# Reading a binding interface: a minibinder against YbeY

Our target is the endoribonuclease YbeY from Candidatus Uhrbacteria. The site we are looking at combines exposed strands with neighboring helices and loops.

Here is the target: MITFEIEQDLVPKSSRLSGERLAAIAHAVSMREGADRGTIGVSFVDDAEIQRLNRLYRNKDKVTDVLSFASDYVEQTGHLGDVIIDFAQAERQAEGDIELELTDLLVHGILHVLGYDHEEPTDAERMFPLQDAIVADVL

And here is our starting minibinder, 68 residues long: QKVRDRFNEILRKYEDDEVSSAELRMYRRQFENLLKRYGIDEDDLDGDDLMAIVEKIREDFPERVIDR

Structure prediction before any mutation:
Amino acid sequence: MITFEIEQDLVPKSSRLSGERLAAIAHAVSMREGADRGTIGVSFVDDAEIQRLNRLYRNKDKVTDVLSFASDYVEQTGHLGDVIIDFAQAERQAEGDIELELTDLLVHGILHVLGYDHEEPTDAERMFPLQDAIVADVL
Amino acid sequence: QKVRDRFNEILRKYEDDEVSSAELRMYRRQFENLLKRYGIDEDDLDGDDLMAIVEKIREDFPERVIDR
Repeated sequence: MITFEIEQDLVPKSSRLSGERLAAIAHAVSMREGADRGTIGVSFVDDAEIQRLNRLYRNKDKVTDVLSFASDYVEQTGHLGDVIIDFAQAERQAEGDIELELTDLLVHGILHVLGYDHEEPTDAERMFPLQDAIVADVL
Repeated sequence: QKVRDRFNEILRKYEDDEVSSAELRMYRRQFENLLKRYGIDEDDLDGDDLMAIVEKIREDFPERVIDR
């Protein structure tokens, strides 16, 4: 079972992911990825901070919507990784449904933490349908 | 919590106060996970132990960072 440690202080109360939504996301991911157990940290940051993180850890000095930090020590620690979302960027790219956008970004980041990728077409053919299925489960 | 406060102070001084609250949270989570992994009581750590842990976390944190 996957669990979250989340901080949403930067997110307006009306836009925050509810505990019920977070539990639904955790359940939907766990049902589809059965063997994965542990904690994922989730944080929201502004443009300046995600640009700084992107520069420091990926050598790219630009804003992005989500960064995923996957842990190499899961068996020893129970920590799967962290998902960092830029709320301002999510708001700019949401099309009238910020809750759906945050859900989509969070699920996307979780899958990266779990080892999924989409650089190659065959990887994308696995990851994107899974992402869409999980998001559909929690709607 | 006294050890967590000292950990945060050490990390901020190492980064010249540039560490965000999100980054601090990630580092503290790794710190807590290491203590749990090795069965270490945080009350048994001294300042040299904390510095060694901070250095280890900074060197190894984390190996895979993925953009969307």

Every structure and binding outcome here comes from computation, not from measurement. In each round we make one or more swaps in the best binder so far, which we call the reference. The first reference is the starting design, which has no reliably modelled position on the target.

## Round 1: R29H and I66V

As long as R29H and I66V are included, the binder is predicted to track the reference closely. In helix 2, His29 hydrogen-bonds to the target's His79. In the tail, Val66 pairs its backbone with target Ser68 and rests against His112. These contacts bring no clear gain, so we keep neither swap.

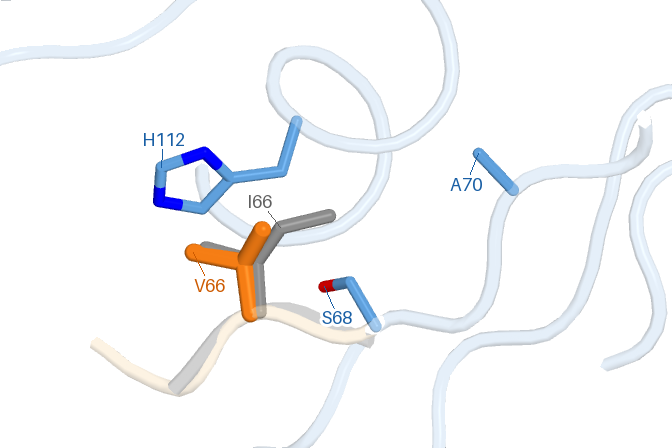
I66V near target Ser68, Ala70 and His112, with the old side chain gray, the new one orange and target residues blue. Throughout, dashed lines are the polar contacts of just the one model drawn; the discussion ignores those that don't recur across predictions.

## Round 2: N8I

With N8I in place, the target is engaged about as well as by the reference, in the prediction. Helix 1 trades a polar amide for a hydrophobic branch, but neither version docks convincingly. Asn8 stays.

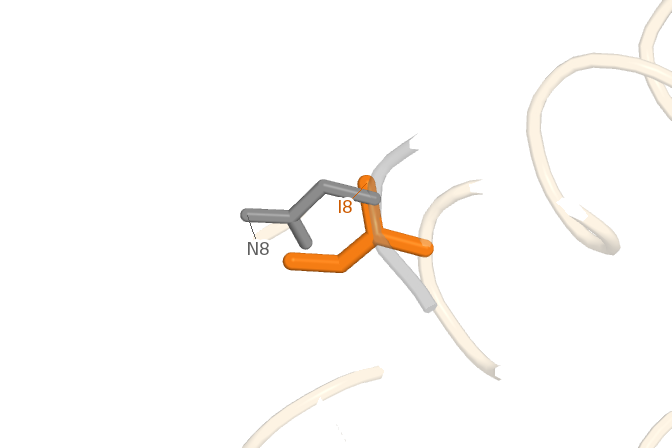
N8I, with no target residue close enough to draw.

## Round 3: N33G

The complex formed by the binder bearing N33G is likely tighter than with the reference. We now have a credible pose, with Gly33 in helix 2 just grazing the target's Tyr73, Gln76 and Thr77. Removing the side chain may let the helix settle closer. This becomes our reference.

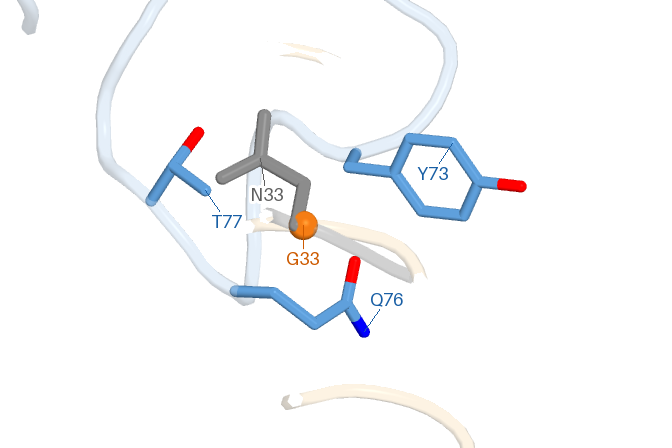
N33G near target Tyr73, Gln76 and Thr77, with the old binder laid onto the new pose.

## Round 4: S20A

We modify the binder through S20A, and its predicted affinity falls. Ser20, in the loop before helix 2, hydrogen-bonds to the target's Glu49. Alanine has no hydroxyl to offer that carboxylate, which may be why the pose becomes uncertain. We keep serine.

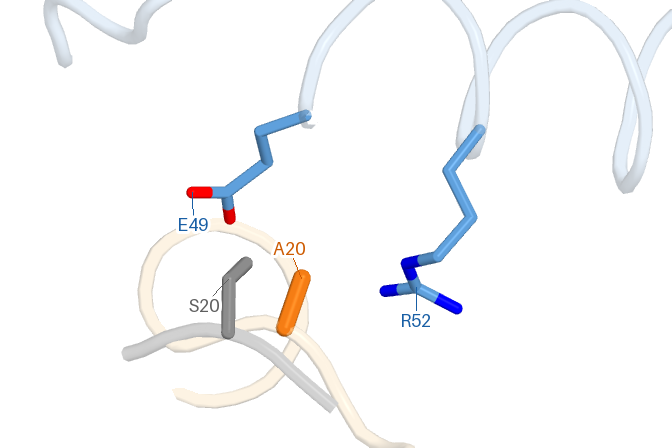
S20A near target Glu49 and Arg52.

## Round 5: I66S

If the binder undergoes I66S, its complex is expected to form more readily. Ile66 only brushes target residues 66 to 68, whereas Ser66 pairs its backbone with Ser68 and lies against His112. Binder Arg64 and Asp67 also gain hydrogen bonds, to target Ser71 and His112. Valine made the same contacts at position 66 in an earlier background, so smaller size may matter more than the hydroxyl. We carry I66S forward.

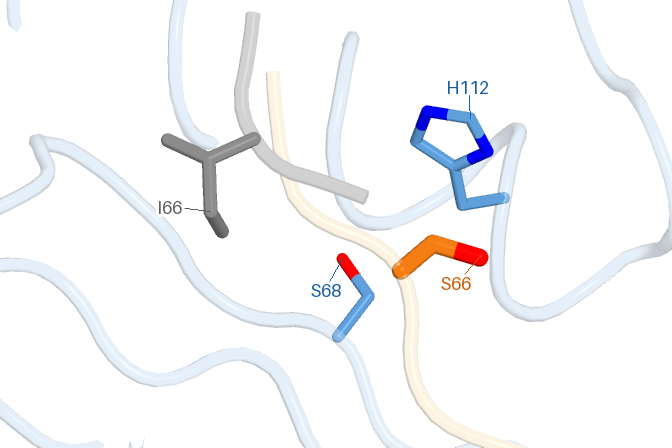
I66S near target Ser68 and His112, with the old binder laid onto the new pose.

## Round 6: R25I and R68M

The predicted effect of R25I and R68M on binding is a large reduction. Arg25, in helix 2, only skims the target's strands. The terminal Arg68 forms salt bridges with target Asp65 and Asp104. With both swaps the binder no longer docks reliably. A hydrophobic side chain plausibly suits that acidic patch poorly, but we cannot separate the two effects. Both are dropped.

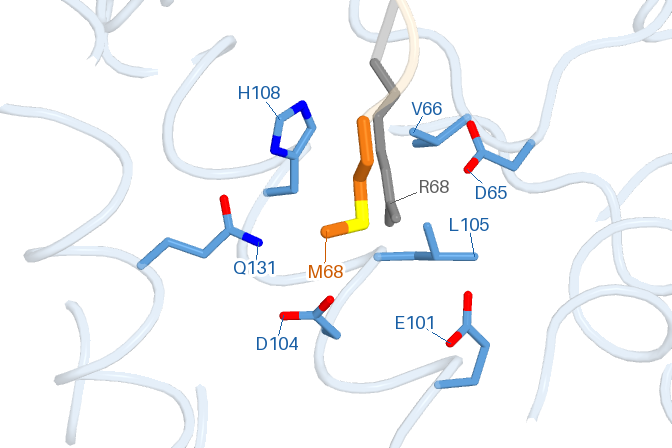
R68M near target Asp65, Asp104, Leu105 and His108.

## Round 7: L34N, R37Y and S66P

With L34N, R37Y and S66P included, the binder is predicted to fall far short of the reference. In helix 2, Leu34 and Arg37 lean on the target's Tyr73, and Arg37 hydrogen-bonds to Gln76 and the Asp72 backbone. No dependable pose survives. Proline lacks a backbone NH and could disrupt the pairing with target Ser68, although any of these swaps might be responsible. We keep none.

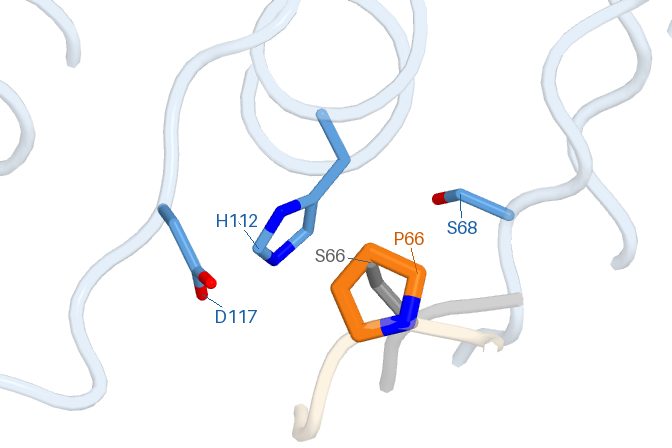
S66P near target Ser68, His112 and Asp117.

## Round 8: L34I and F61L

With L34I and F61L in place, the modelled binder engages the target better than the reference does. Ile34 still meets target Tyr73, and Leu61, in helix 3, sits against Tyr57 and Phe69 as phenylalanine did. Hydrophobic side chains suit these aromatic rings, but unchanged partners do not explain the gain. Both swaps go forward.

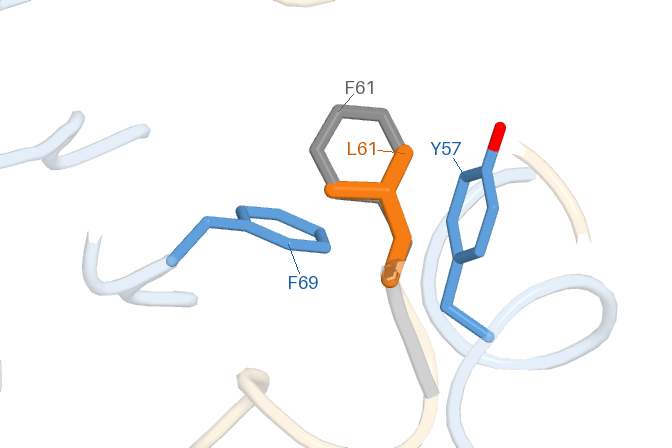
F61L near target Tyr57 and Phe69.

## Round 9: E23L and M26Q

The complex bearing E23L and M26Q, both in helix 2, is likely far looser than with the reference. Leu23 keeps glutamate's contact with target Leu53 and Tyr57 and removes a like charge near Glu49, but it loses the Arg52 salt bridge and the Tyr57 hydrogen bond. Gln26 still touches target Phe69 and Asp82, though a polar amide may suit that ring less than methionine does. A new bridge from binder Glu18 to Arg52 evidently does not compensate. The reference stands.

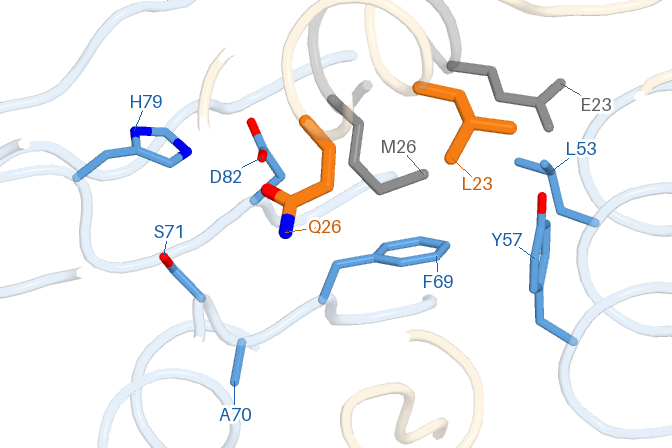
E23L and M26Q near target Leu53, Tyr57, Phe69 and Asp82.

## Round 10: E18D, E23D and R64Y

Through E18D, E23D and R64Y, the binder's predicted affinity falls sharply. Loop residue 18 keeps its backbone hydrogen bond to target Arg52. The shorter Asp23 keeps its polar contacts but no longer nestles against Leu53 and Tyr57. In helix 3, Tyr64 retains the backbone pairing with target Ala70 while trading the Asp72 salt bridge for a hydrogen bond.

Elsewhere, binder Arg37 gains a bridge to Asp72, while binder Glu15 loses one to Arg52. With so much shifting, we cannot blame one swap, and we discard all three.

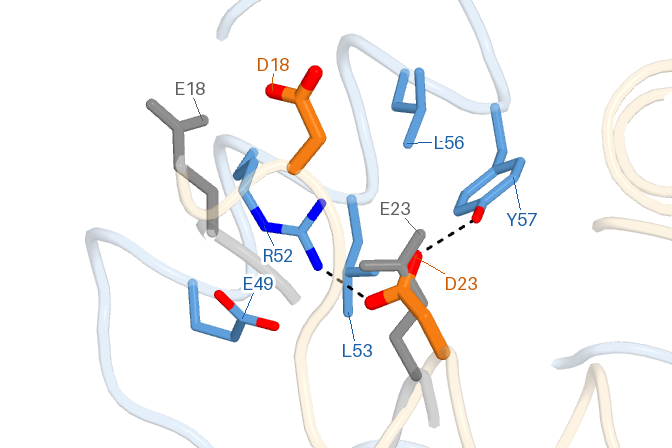
E23D and E18D near target Glu49, Arg52, Leu53 and Tyr57.

## Round 11: R29N, P62R and R68N

If the binder undergoes R29N, P62R and R68N, the complex is expected to form more readily. Asn29 gives up a salt bridge with target Glu5 and hydrogen-bonds to His79. Arg62, in helix 3, stays against target Tyr57 and adds a hydrogen bond to the Leu56 backbone. Asn68 exchanges its salt bridges for hydrogen bonds to target Asp65 and His108, so this position apparently need not be positive. Binder Arg25 also switches its bridge from target Glu7 to Asp82. We adopt the swaps as a group, without crediting any one.

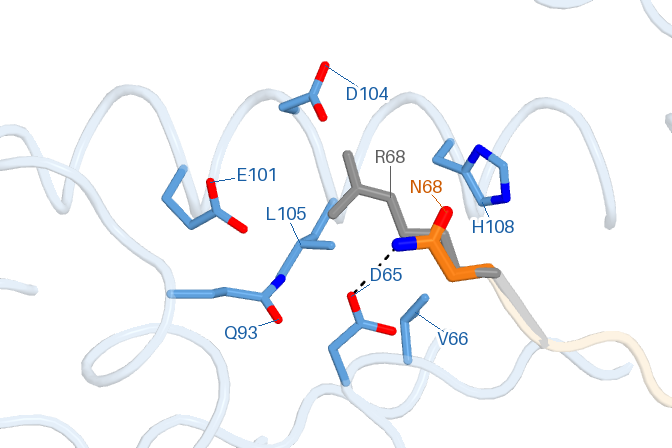
R68N near target Asp65, Val66, Asp104 and His108.

## Round 12: D60Q

The computed effect of D60Q on binding is an improvement. Asp60, in helix 3, holds a negative charge close to the target's Asp72. Neutral glutamine keeps the hydrogen bond to Tyr73 and fits against both residues, while binder Gln30 gains a hydrogen bond to Asp72. Relief of repulsion is the likely explanation. This is our new reference.

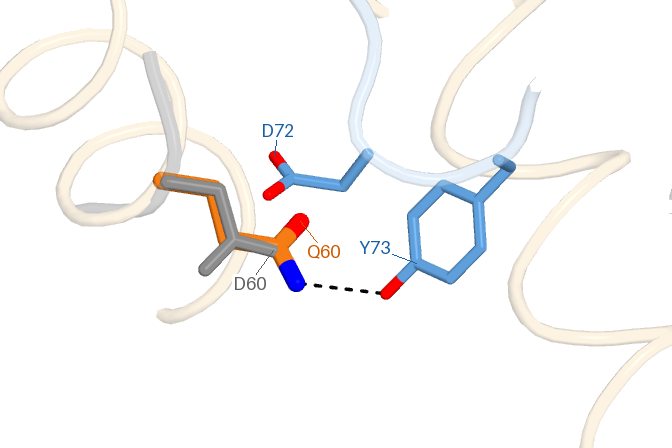
D60Q near target Asp72 and Tyr73.

## Round 13: S20A and D67A

As long as S20A and D67A are included, the binder is predicted to underperform the reference. Ala20 touches target Glu49 without serine's hydrogen bond. In the tail, Ala67 stays against target Arg58 but cannot form aspartate's salt bridge. S20A already cost something alone, so the share due to D67A is uncertain. Neither is kept.

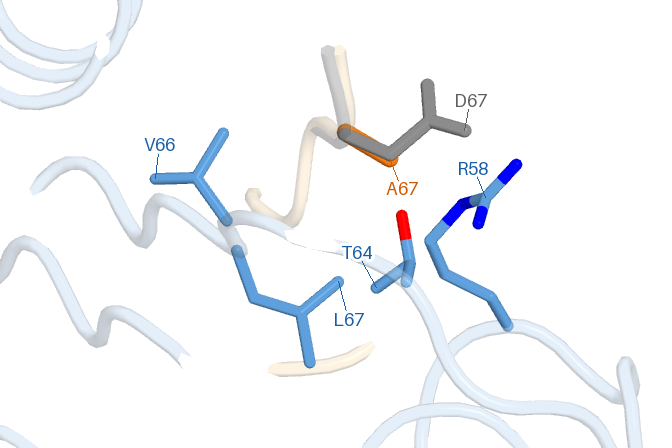
D67A near target Arg58, Thr64, Val66 and Leu67.

## Round 14: K36I

With K36I in place, the target is engaged about as well as before, according to the model. Both side chains reach from helix 2 to rest on target Gln76, suggesting that this contact needs no charge. Lys36 remains.

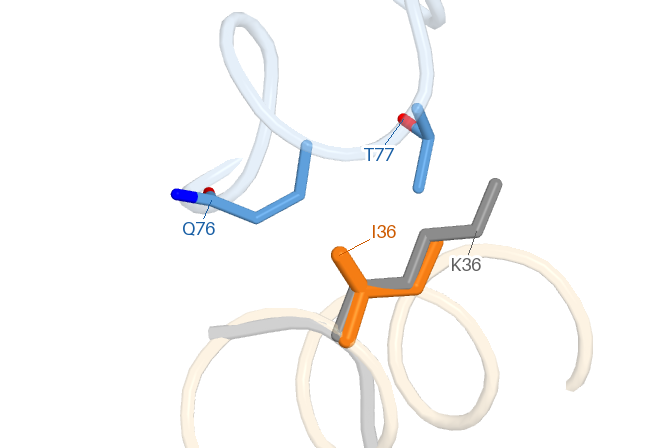
K36I near target Gln76 and Thr77.

## Round 15: R37K

The complex bearing R37K is likely about as tight as with the reference. Lysine still lies along target Tyr73 and Gln76 but loses arginine's hydrogen bonds to Gln76 and the Asp72 backbone. Those bonds therefore seem dispensable. With no gain, Arg37 stays.

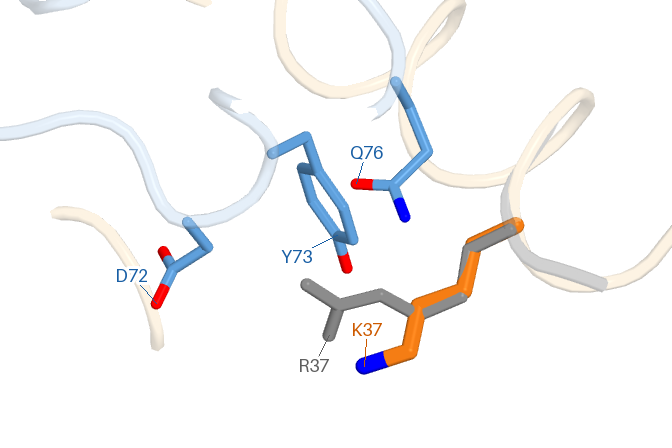
R37K near target Asp72, Tyr73 and Gln76.

## Round 16: V19T and E55K

We modify the binder through V19T and E55K, and its predicted affinity rises. Loop residue 19 only grazes target Arg52 either way, and residue 55, in helix 3, has no lasting target contact before or after. The contacts leave this gain unexplained. We keep both swaps.

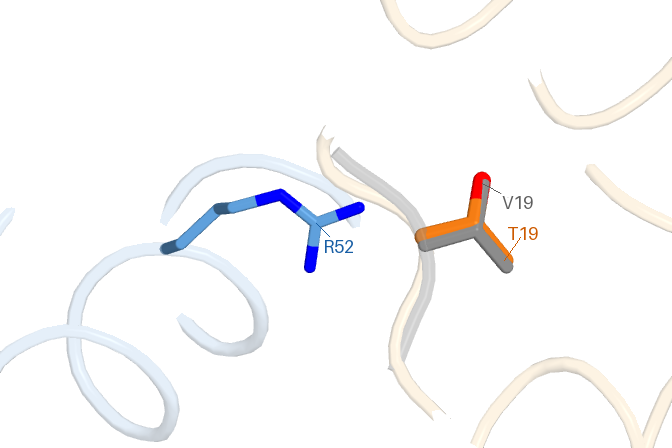
V19T near target Arg52.

## What this target wants

That last design is our best overall, predicted to bind far better than the start and with a confidently modelled interface: QKVRDRFNEILRKYEDDETSSAELRMYRNQFEGILKRYGIDEDDLDGDDLMAIVKKIREQLRERVSDN

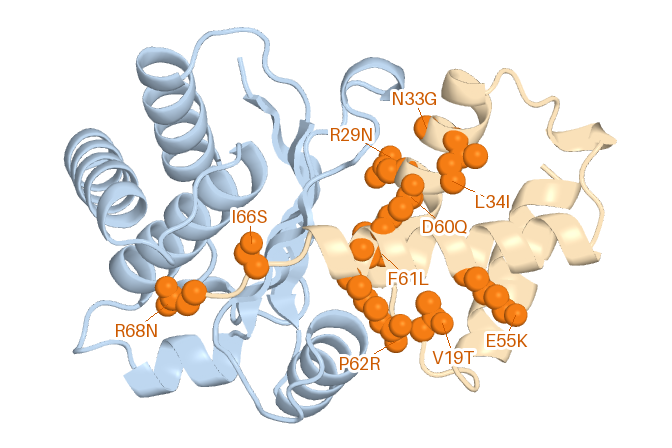
The whole final complex, with the target pale blue, the binder pale orange and side chains that differ from the start as orange spheres.

So what do the predictions favor? Around the target's aromatic Tyr57, Phe69 and Tyr73, they favor hydrophobic side chains: Met26, Ile34 and Leu61 on the binder. Beside these they favor matched polar groups, with Ser20 facing target Glu49, Glu23 reaching Arg52 and Tyr57, Arg25 facing Asp82, Arg64 facing Asp72, and Asp67 facing Arg58. Of all these, only Ser20 is tested alone, so the rest are less certain.

The models also favor room to approach: glycine at binder position 33, and a small residue at 66 whose backbone can pair with target Ser68. Neutral amides fit at binder positions 29, 60 and 68, while 36 and 37 tolerate some change.

The predictions argue against a negative charge at position 60, next to target Asp72, and against removing the hydroxyl at 20. More tentatively, they disfavor proline at 66, a shortened or uncharged residue at 23, and hydrophobic replacements for the side chains that meet the target's acidic patches.